Antibody recognition of a bacterial hydroxymethylpyrimidine kinase

The target was hydroxymethylpyrimidine kinase, a bacterial enzyme of thiamine biosynthesis. Its sequence, possibly only part of the full protein, was: MRYNALSIAGTDPSGGAGIQADLKTFSALGVYGTTVMTALVAQNTCGVHSVYDLSPDFVAAQLDAVLSDVRIDSAKIGMLSNASIIDVVCDKLQQYPIPFVVLDTVMLAKSGDPLLQPDAIDKMFTQLLPPR

The site spanned two helical stretches. One carried Pro56, Asp57 and Phe58 and was preceded by a strand and loop running from Tyr52 to Ser55. The other presented Ser84, Asp87, Val88, Asp91 and Lys92, with Leu115 on a nearby loop. The surface thus mixed acidic groups with small nonpolar patches.

The binder was an antibody Fv, numbered here sequentially along each chain, and it started as: VH: EVKLHQSGAELVNPGASVKISCKAPGYPFTTSLMEWVKQRPGHGLEWIGEISLRSGHSNYNEKFKDKATFTADTSSNTAYMQLSSLTSDDSAVYYCAKESMLYWGQGTTVTVSS VL: DIELTQSPSSMYASLGERVTITCKASQDVLGMLNWFQQKPGKSPKTLIYHANKLQDGVPSRFSGSGSGQDYSLIISSLEFEDMGIYYCLQGVQTPLTFGGGTKLELK

The predicted pose of the binder on its target:
């Protein structure tokens, strides 16, 4: 049985995190990988130099493109730039249910925004999506 | 037919506050975000910010963060925008919009008296 | 912030004429460009979304084209009810921003 996975996160051009690392992991596990980009990040292994955030509308457009075309078995949620993006992700996952959703607590905790902390986001998904 | 319904026109004194409502039907929207827009003659259209009708979370245009405050009543699918410390610059038509601005409310005229 | 520049700021056109209005963005907006019409005393009405998609209920004489930084709204054959002000809006990055408008008047 072939699994299809989705990474919802920012980019990491160094390849160590973000959608780049997730796609490497999916490929290594023989899983068909898809992505939705939440931010473009100019970073290397020493740190983040700049971030280009995408609007909630554009994140929603990417989710529609992927989820209307590919049945997704699991999703991993990484870097989210603001609460409006997490609300759109939740809205789209309610429209397109995914059986397994995993929160990357390390990446979510780095935001510093109380609404984007892992426990706040987990409560939002628990209230709107089936338990994992 | 999809219709966003806004509260009626307001005539208010300088320094006061006003609260505008916008009620959305429960369908056919795919996202919970409601947008707020300001229009003044000669100044075009300005995005004020957005609020989720599901969570109540808000994202403000930095220009308006000290002027506007969003709230939502999820049970009635209604968003509210409060404008504070009103001046003549706040006299405008205010719109709500949904679904990436595919649907617009009828507008609420706010007039700040002199 | 992404700046949108519309051209022309106003124009006159005859019934049946092909009308083209342009919107230039200060940076790539990735096709997240909407067009809407506003008539005096009325709320905006969205015509085109995501650069080239026609909103339900909008006549087929309206179309949109463009990519990157350069977008156009086209009215293939102008009708009397098409008079009004046309705006573009970018939806790729917050704050969402609008063009300055193009007033379309009957010649």
């Amino acid at each position: 049985m072939r699994y299809n996975a989705l990474s919802i996160a920012g980019t990491d051009p160094s390849g160590g995190a973000g959608i780049q690392a997730d796609l490497k992991t999916f490929s290594a596990l023989g899983v068909y990988g898809t992505t939705v980009m939440t931010a473009l990040v100019a970073q290397n292994t020493c740190g983040v130099h700049s971030v280009y955030d995408l609007s909630p509308d554009f994140v929603a457009a990417q989710l529609d493109a992927v989820l209307s075309d590919v049945r997704i078995d699991s999703a991993k949620i990484g870097m989210l730039s603001n609460a409006s993006i997490i609300d759109v992700v939740c809205d789209k996952l309610q429209q397109y249910p995914i059986p397994f959703v995993v929160l990357d607590t390390v990446m979510l905790a780095k935001s510093g925004d109380p609404l984007l902390q892992p426990d706040a986001i987990d409560k939002m998904f628990t209230q709107l999506l089936p338990p994992r | 037919e999809v219709k966003l319904h806004q509260s009626g026109a307001e005539l208010v004194n300088p320094g006061a506050s006003v609260k505008i409502s916008c009620k959305a039907p429960g369908y056919p929207f795919t996202t919970s975000l409601m947008e707020w827009v300001k229009q003044r003659p000669g100044h075009g259209l300005e995005w004020i910010g957005e609020i989720s009708l599901r969570s109540g979370h808000s994202n403000y245009n930095e220009k308006f963060k000290d002027k506007a405050t969003f709230t939502a009543d999820t049970s009635s699918n209604t968003a509210y925008m409060q404008l504070s410390s009103l001046t003549s610059d706040d006299s405008a038509v205010y719109y709500c919009a949904k679904e990436s601005m595919l649907y617009w409310g009828q507008g609420t005229t706010v007039t700040v008296s002199s | 912030d992404i700046e949108l520049t519309q051209s022309p700021s106003s124009m006159y056109a005859s019934l049946g004429e092909r009308v083209t209005i342009t919107c230039k963005a200060s940076q790539d907006v990735l096709g997240m460009l909407n067009w809407f019409q506003q008539k005096p005393g009325k709320s905006p009405k969205t015509l085109i979304y995501h650069a080239n998609k026609l909103q339900d209920g909008v006549p087929s004489r309206f179309s949109g084209s463009g990519s990157g930084q350069d977008y156009s709204l086209i009215i293939s054959s102008l009708e009397f009810e098409d008079m009004g002000i046309y705006y573009c809006l970018q939806g790729v990055q917050t704050p969402l921003t609008f063009g300055g408008g193009t007033k379309l008047e009957l010649k």

All structures and effects on binding described here were computed, and none was measured in a laboratory. A script chose the mutations, and each candidate was built from and compared with the best design so far, called the reference.

The first candidate combined heavy-chain E50Q, S55N and H57F and was strongly disfavored by the calculation. No reliable complex emerged. In the reference, these CDR-H2 residues had hydrogen-bonded to the target, Glu50 to Ser84 and both Ser55 and His57 to Asp87. Phenylalanine cannot replace histidine as a donor, so disruption of this polar network was a plausible cause.

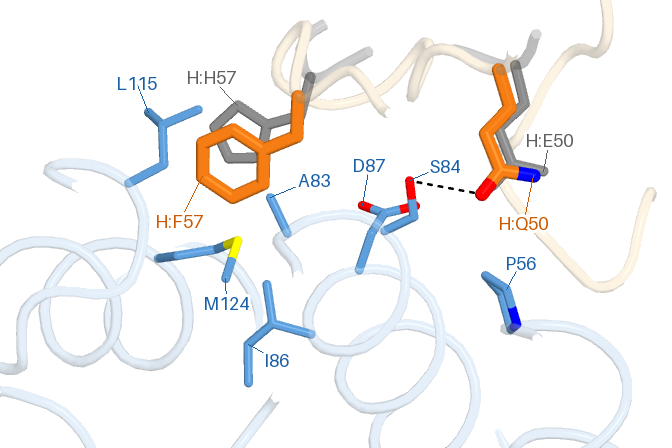
Heavy-chain H57F and E50Q near target Ser84, Asp87 and Leu115, with old side chains gray, new ones orange and target residues blue. The close-ups each come from a single predicted structure, whose polar contacts are dashed; the text follows the consensus of the predictions, so the two can differ.

Heavy-chain L33F, S52G and S100D together ranked far worse, and the model could not place the antibody with confidence. Leu33 had rested against target Pro56, Ser84 and Val88, Ser52 against Asp87, and Ser100 had hydrogen-bonded to Asp57. The new aspartate may have repelled Asp57, while the phenyl ring may have crowded its patch.

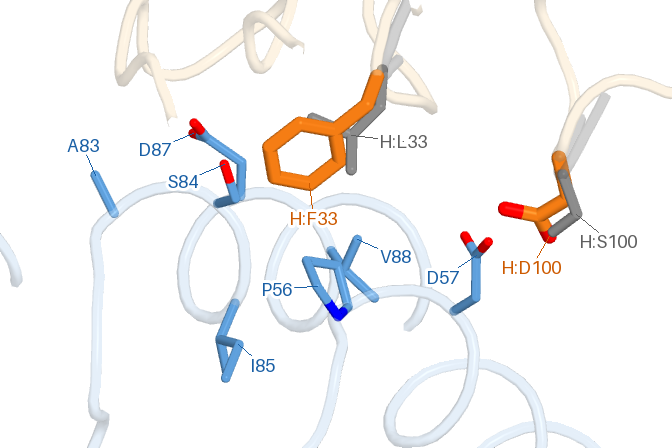
Heavy-chain L33F and S100D laid onto the reference pose, near target Pro56, Asp57 and Val88.

A candidate with heavy-chain T30M, S32N and H57V scored far below the reference, its pose uncertain. Thr30 had hydrogen-bonded to target Lys92, Ser32 to Asp91 and His57 to Asp87. Methionine and valine cannot supply such bonds, and asparagine has a different reach from serine, but the effects could not be separated.

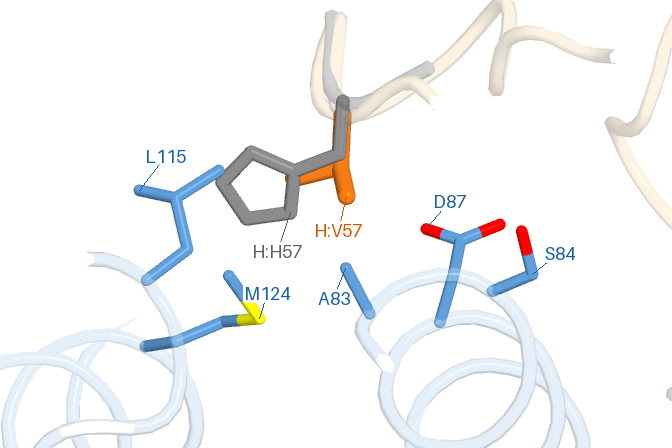
Heavy-chain H57V near target Ala83, Asp87 and Leu115.

The CDR-H1 pair of heavy-chain T31N and S32R was expected to be a much weaker binder and gave no dependable structure. Thr31 had only grazed the target, whereas Ser32 had held Asp91 through both backbone and hydroxyl. Arginine complements that charge, but perhaps did not fit where a serine sat so close.

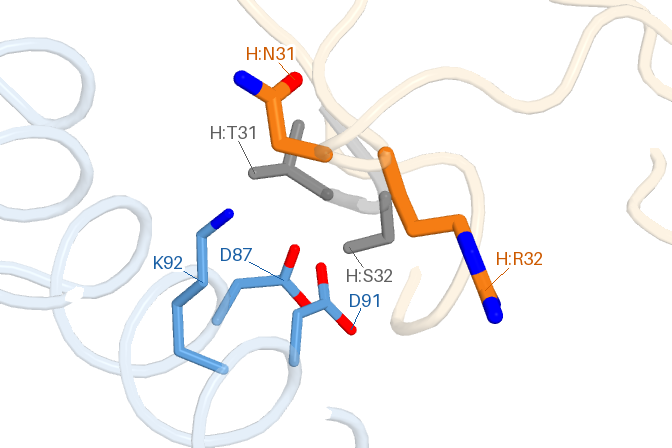
Heavy-chain S32R and T31N beside target Asp87, Asp91 and Lys92.

Light-chain L30F and T94H were favored by the calculation, and this candidate became the reference. Phe30 in CDR-L1 packed on target Phe58 as leucine had, now pairing aromatic rings. His94 in CDR-L3 lay against target Ser55 and Pro56, which threonine had scarcely reached. The heavy-chain contacts also shifted: Ser52 gained a hydrogen bond to Asp87, while Glu50 and His57 lost theirs to Ser84 and Asp87. Fuller light-chain packing probably explained the gain.

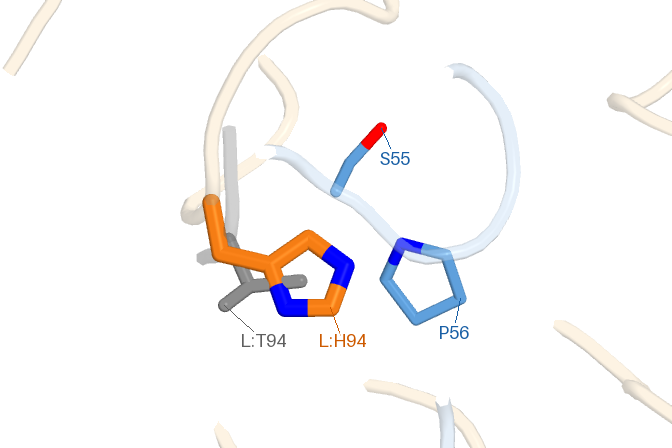
Light-chain T94H beside target Ser55 and Pro56.

With heavy-chain T31R, L33A and S100R, the next candidate ranked far worse and lacked a credible pose. Alanine would have given up much of Leu33's packing on target Pro56 and Val88. The arginines replaced small residues that lightly touched the target near Asp91 and Asp57, where their bulk may have outweighed any attraction.

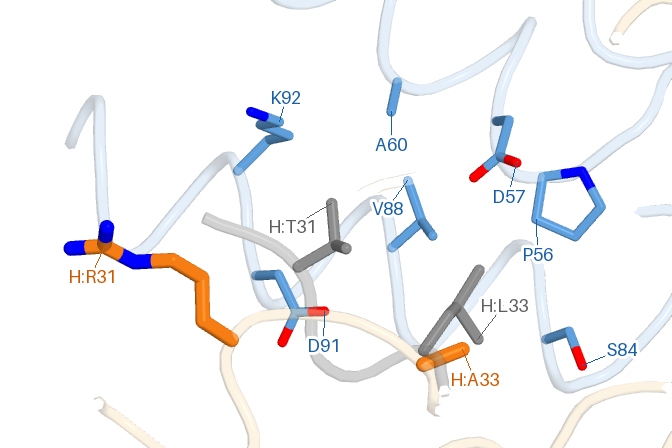
Heavy-chain T31R and L33A laid onto the reference pose, near target Pro56, Val88 and Asp91.

Heavy-chain L33I and L102R with light-chain G91S scored above the reference and were carried forward. Ser91 kept glycine's backbone hydrogen bond to target Ser55 and added both packing and a hydrogen bond to Asp57. Heavy-chain Glu35 also no longer lay close to the like charge of Asp57. Ile33 kept the contact with Val88 but not Pro56, and position 102 made no lasting contact before or after. A better environment for Asp57 was the likeliest explanation, although no mutation was tested alone.

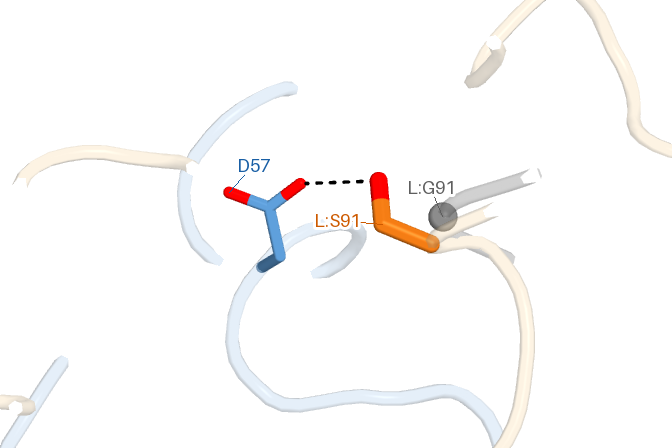
Light-chain G91S beside target Asp57.

Heavy-chain T30H with light-chain F30Y ranked about level with the reference and was not adopted. His30 still packed on target Gln95 but lost threonine's hydrogen bond to Lys92, and Tyr30 met Phe58 as phenylalanine had. The Lys92 bond therefore appeared dispensable, and either ring seemed acceptable against Phe58.

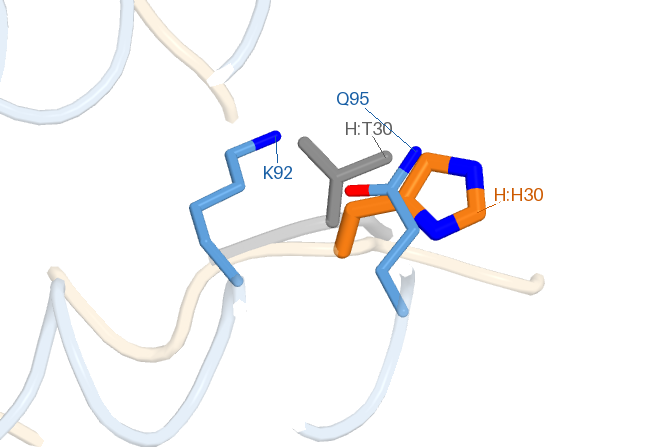
Heavy-chain T30H near target Lys92 and Gln95.

The calculation strongly disfavored heavy-chain F29Y with light-chain V92F and L96Y. Position 29 had no stable contact in either form. Tyr96 newly reached target Ser55 and the backbone of Asp57, but Phe92, while still on Phe58, lost valine's backbone-to-backbone hydrogen bond with Ser55. Heavy-chain contacts with Val88, Lys92 and Gln95 also disappeared, suggesting that the larger rings had unseated the antibody.

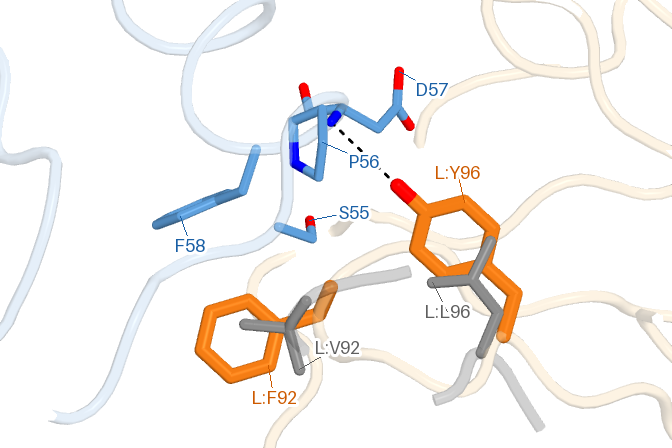
Light-chain V92F and L96Y along target Ser55 to Phe58.

Heavy-chain R54K with light-chain Q93I scored much the same as the reference, which stayed in place. Lys54 preserved the salt bridge to target Asp91 and packing on Asp87, though not arginine's contacts with Cys90 and Gln94. Ile93 kept the packing on Tyr52 without glutamine's hydrogen bond to the Asp53 backbone. The charge pair and the packing seemed to be the features that mattered.

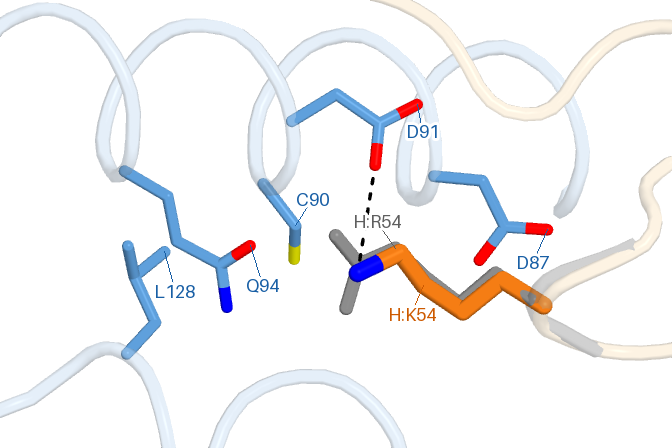
Heavy-chain R54K near target Asp87, Cys90, Asp91 and Gln94.

A candidate carrying heavy-chain R54H and H57F and light-chain S91R was expected to bind far more weakly, and its placement was unresolved. A shorter, mostly neutral histidine would poorly reproduce Arg54's salt bridge to target Asp91. Phenylalanine could not keep His57's hydrogen bonds, by then to Ser84 and Asp113, and arginine may have overfilled Ser91's place against Asp57.

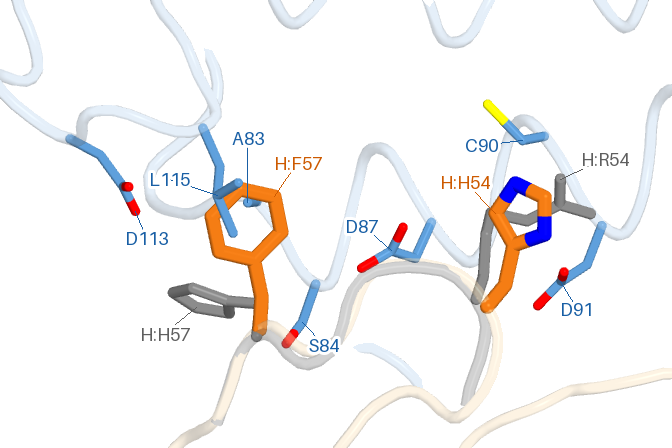
Heavy-chain H57F and R54H laid onto the reference pose, near target Ser84, Asp91 and Asp113.

Heavy-chain S32E, I33V and E50F ranked far worse, again without a trustworthy complex. Glutamate would have put a negative charge where Ser32 bonded to target Asp91, a likely source of repulsion. Valine shortened the side chain resting on Val88, and phenylalanine added bulk where Glu50 had just brushed Pro56 and Ser84.

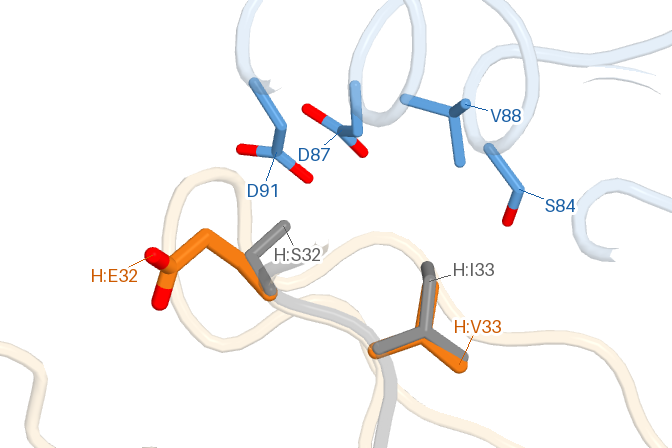
Heavy-chain S32E and I33V laid onto the reference pose, near target Val88 and Asp91.

Heavy-chain S100R with light-chain Q93K scored far below the reference. Arg100 replaced serine's hydrogen bond to target Asp57 with a salt bridge and packing, while Lys93 stayed on Tyr52 but lost the bond to the Asp53 backbone. These contacts did not explain the drop, particularly as isoleucine had lost the same bond without apparent harm. A new salt bridge was evidently no guarantee of a better prediction.

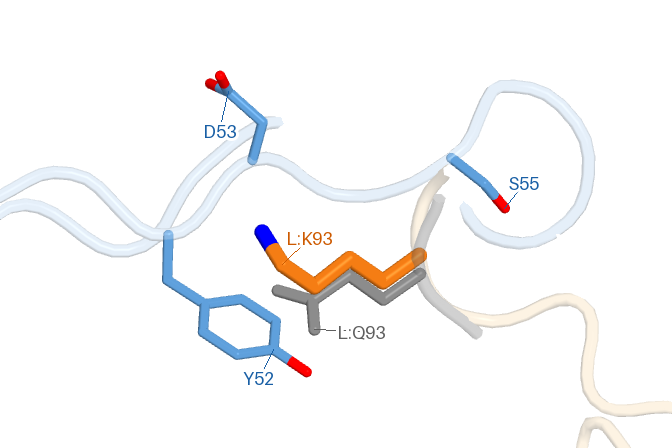
Light-chain Q93K near target Tyr52, Asp53 and Ser55.

Heavy-chain S52K with light-chain Q93Y and H94L was heavily disfavored by the calculation, which settled on no clear pose. Ser52 had fitted against target Asp87 and hydrogen-bonded to it, perhaps leaving no room for lysine. The light-chain mutations also altered the packing of Gln93 on Tyr52 and of His94 on Ser55 and Pro56.

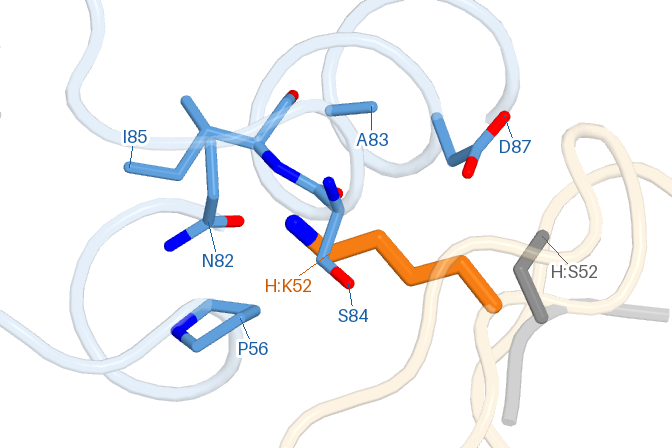
Heavy-chain S52K laid onto the reference pose, near target Ser84 and Asp87.

Heavy-chain R102L with light-chain V92F and H94T, which restored two starting residues, ranked far worse. Position 102 remained out of steady contact. Phe92 this time kept its backbone bonds to target Ser55 and spread onto Tyr52 and Leu54, but Thr94 largely withdrew from Ser55 and Pro56. Heavy-chain Ser52 lost its bond to Asp87, while Glu50 and His57 regained their original ones. This reversal of the earlier shift suggested that His94 helped position both chains, though Phe92 could also have contributed to the decline.

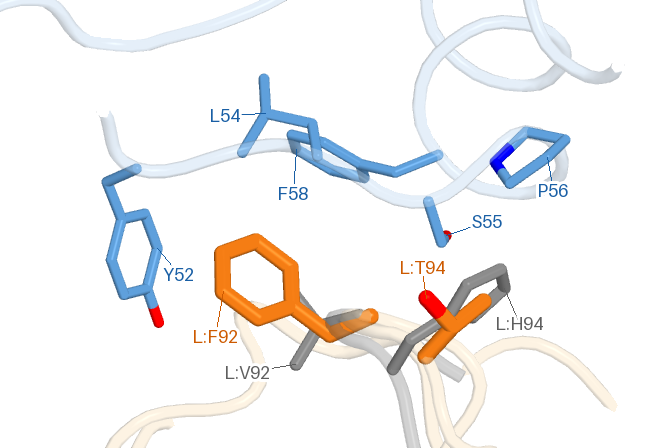
Light-chain V92F and H94T near target Tyr52, Ser55, Pro56 and Phe58.

Heavy-chain P28I and E99P with light-chain Q93I gave a candidate expected to be a stronger binder, and it became the reference. Position 28 made no persistent contact either way, and Ile93 again packed on target Tyr52 without bonding to Asp53. Pro99 in CDR-H3 lightly touched Asp57, where glutamate had made no stable contact. Heavy-chain Thr31 gained packing on Val88 as Thr30 left Lys92 and Gln95. Since Q93I had appeared in a neutral candidate, the gain may have come from reshaping the heavy-chain loops or removing an acid near Asp57.

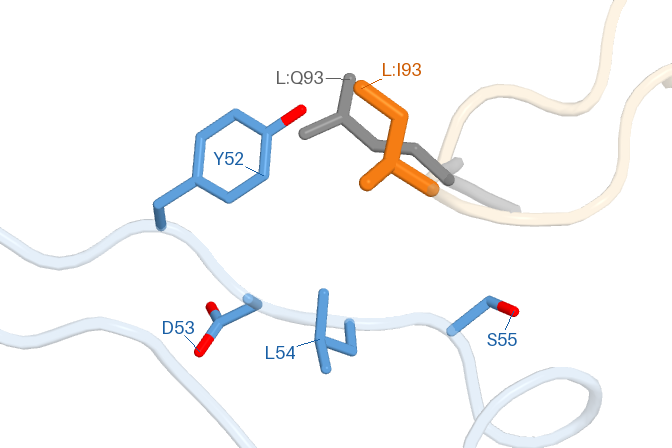
Light-chain Q93I beside target Tyr52 to Ser55.

Heavy-chain R54D and S100K with light-chain H50F scored far below the reference and yielded no convincing pose. Aspartate reversed the charge that Arg54 had paired with target Asp91, probably causing repulsion. Lysine displaced the Ser100 hydroxyl that bonded to Asp57, while His50 had only skimmed Asp57 and Ala61.

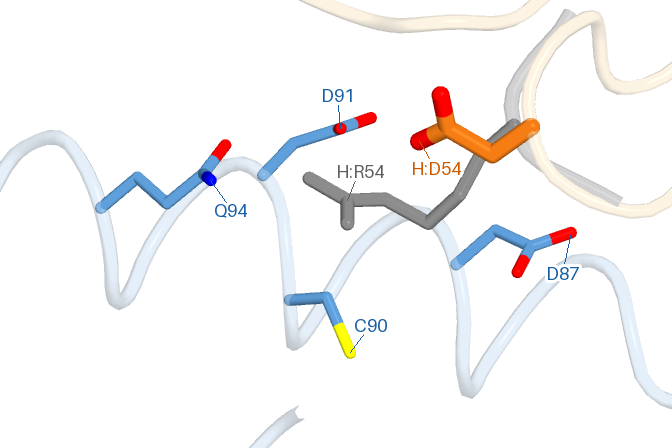
Heavy-chain R54D laid onto the reference pose, near target Asp87, Asp91 and Gln94.

The best design overall carried heavy-chain P28I, L33I, E99P and L102R and light-chain L30F, G91S, Q93I and T94H. It ranked far better than the start, with a confidently predicted interface, and its sequence was: VH: EVKLHQSGAELVNPGASVKISCKAPGYIFTTSIMEWVKQRPGHGLEWIGEISLRSGHSNYNEKFKDKATFTADTSSNTAYMQLSSLTSDDSAVYYCAKPSMRYWGQGTTVTVSS VL: DIELTQSPSSMYASLGERVTITCKASQDVFGMLNWFQQKPGKSPKTLIYHANKLQDGVPSRFSGSGSGQDYSLIISSLEFEDMGIYYCLQSVIHPLTFGGGTKLELK

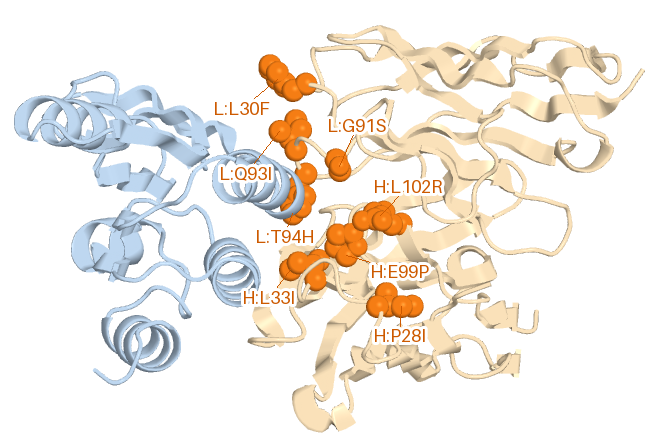
The final complex, with the target pale blue, the binder pale orange and side chains that differ from the start as orange spheres.

The predictions favored small hydroxyl side chains against the target's aspartates: heavy-chain Ser32 at Asp91, heavy-chain Ser52 and Ser55 at Asp87, and heavy-chain Ser100 and light-chain Ser91 at Asp57. Heavy-chain position 54 suited a long positive side chain, arginine or apparently lysine, to pair with Asp91. Heavy-chain His57, packed on Ala83 and Leu115, was never replaced successfully. In the light chain, the calculation favored an aromatic ring at 30 against Phe58, valine at 92 with its backbone paired to Ser55, isoleucine or glutamine at 93 on Tyr52, and histidine at 94 over Ser55 and Pro56.

The predictions argued against acidic residues facing the aspartates, long basic residues in place of the close-fitting serines, and phenylalanine at light-chain 92. Because mutations always came in groups, these preferences remained inferences. Together they described an acidic surface best met by compact hydrogen-bond donors, a well-placed positive charge and close packing around them.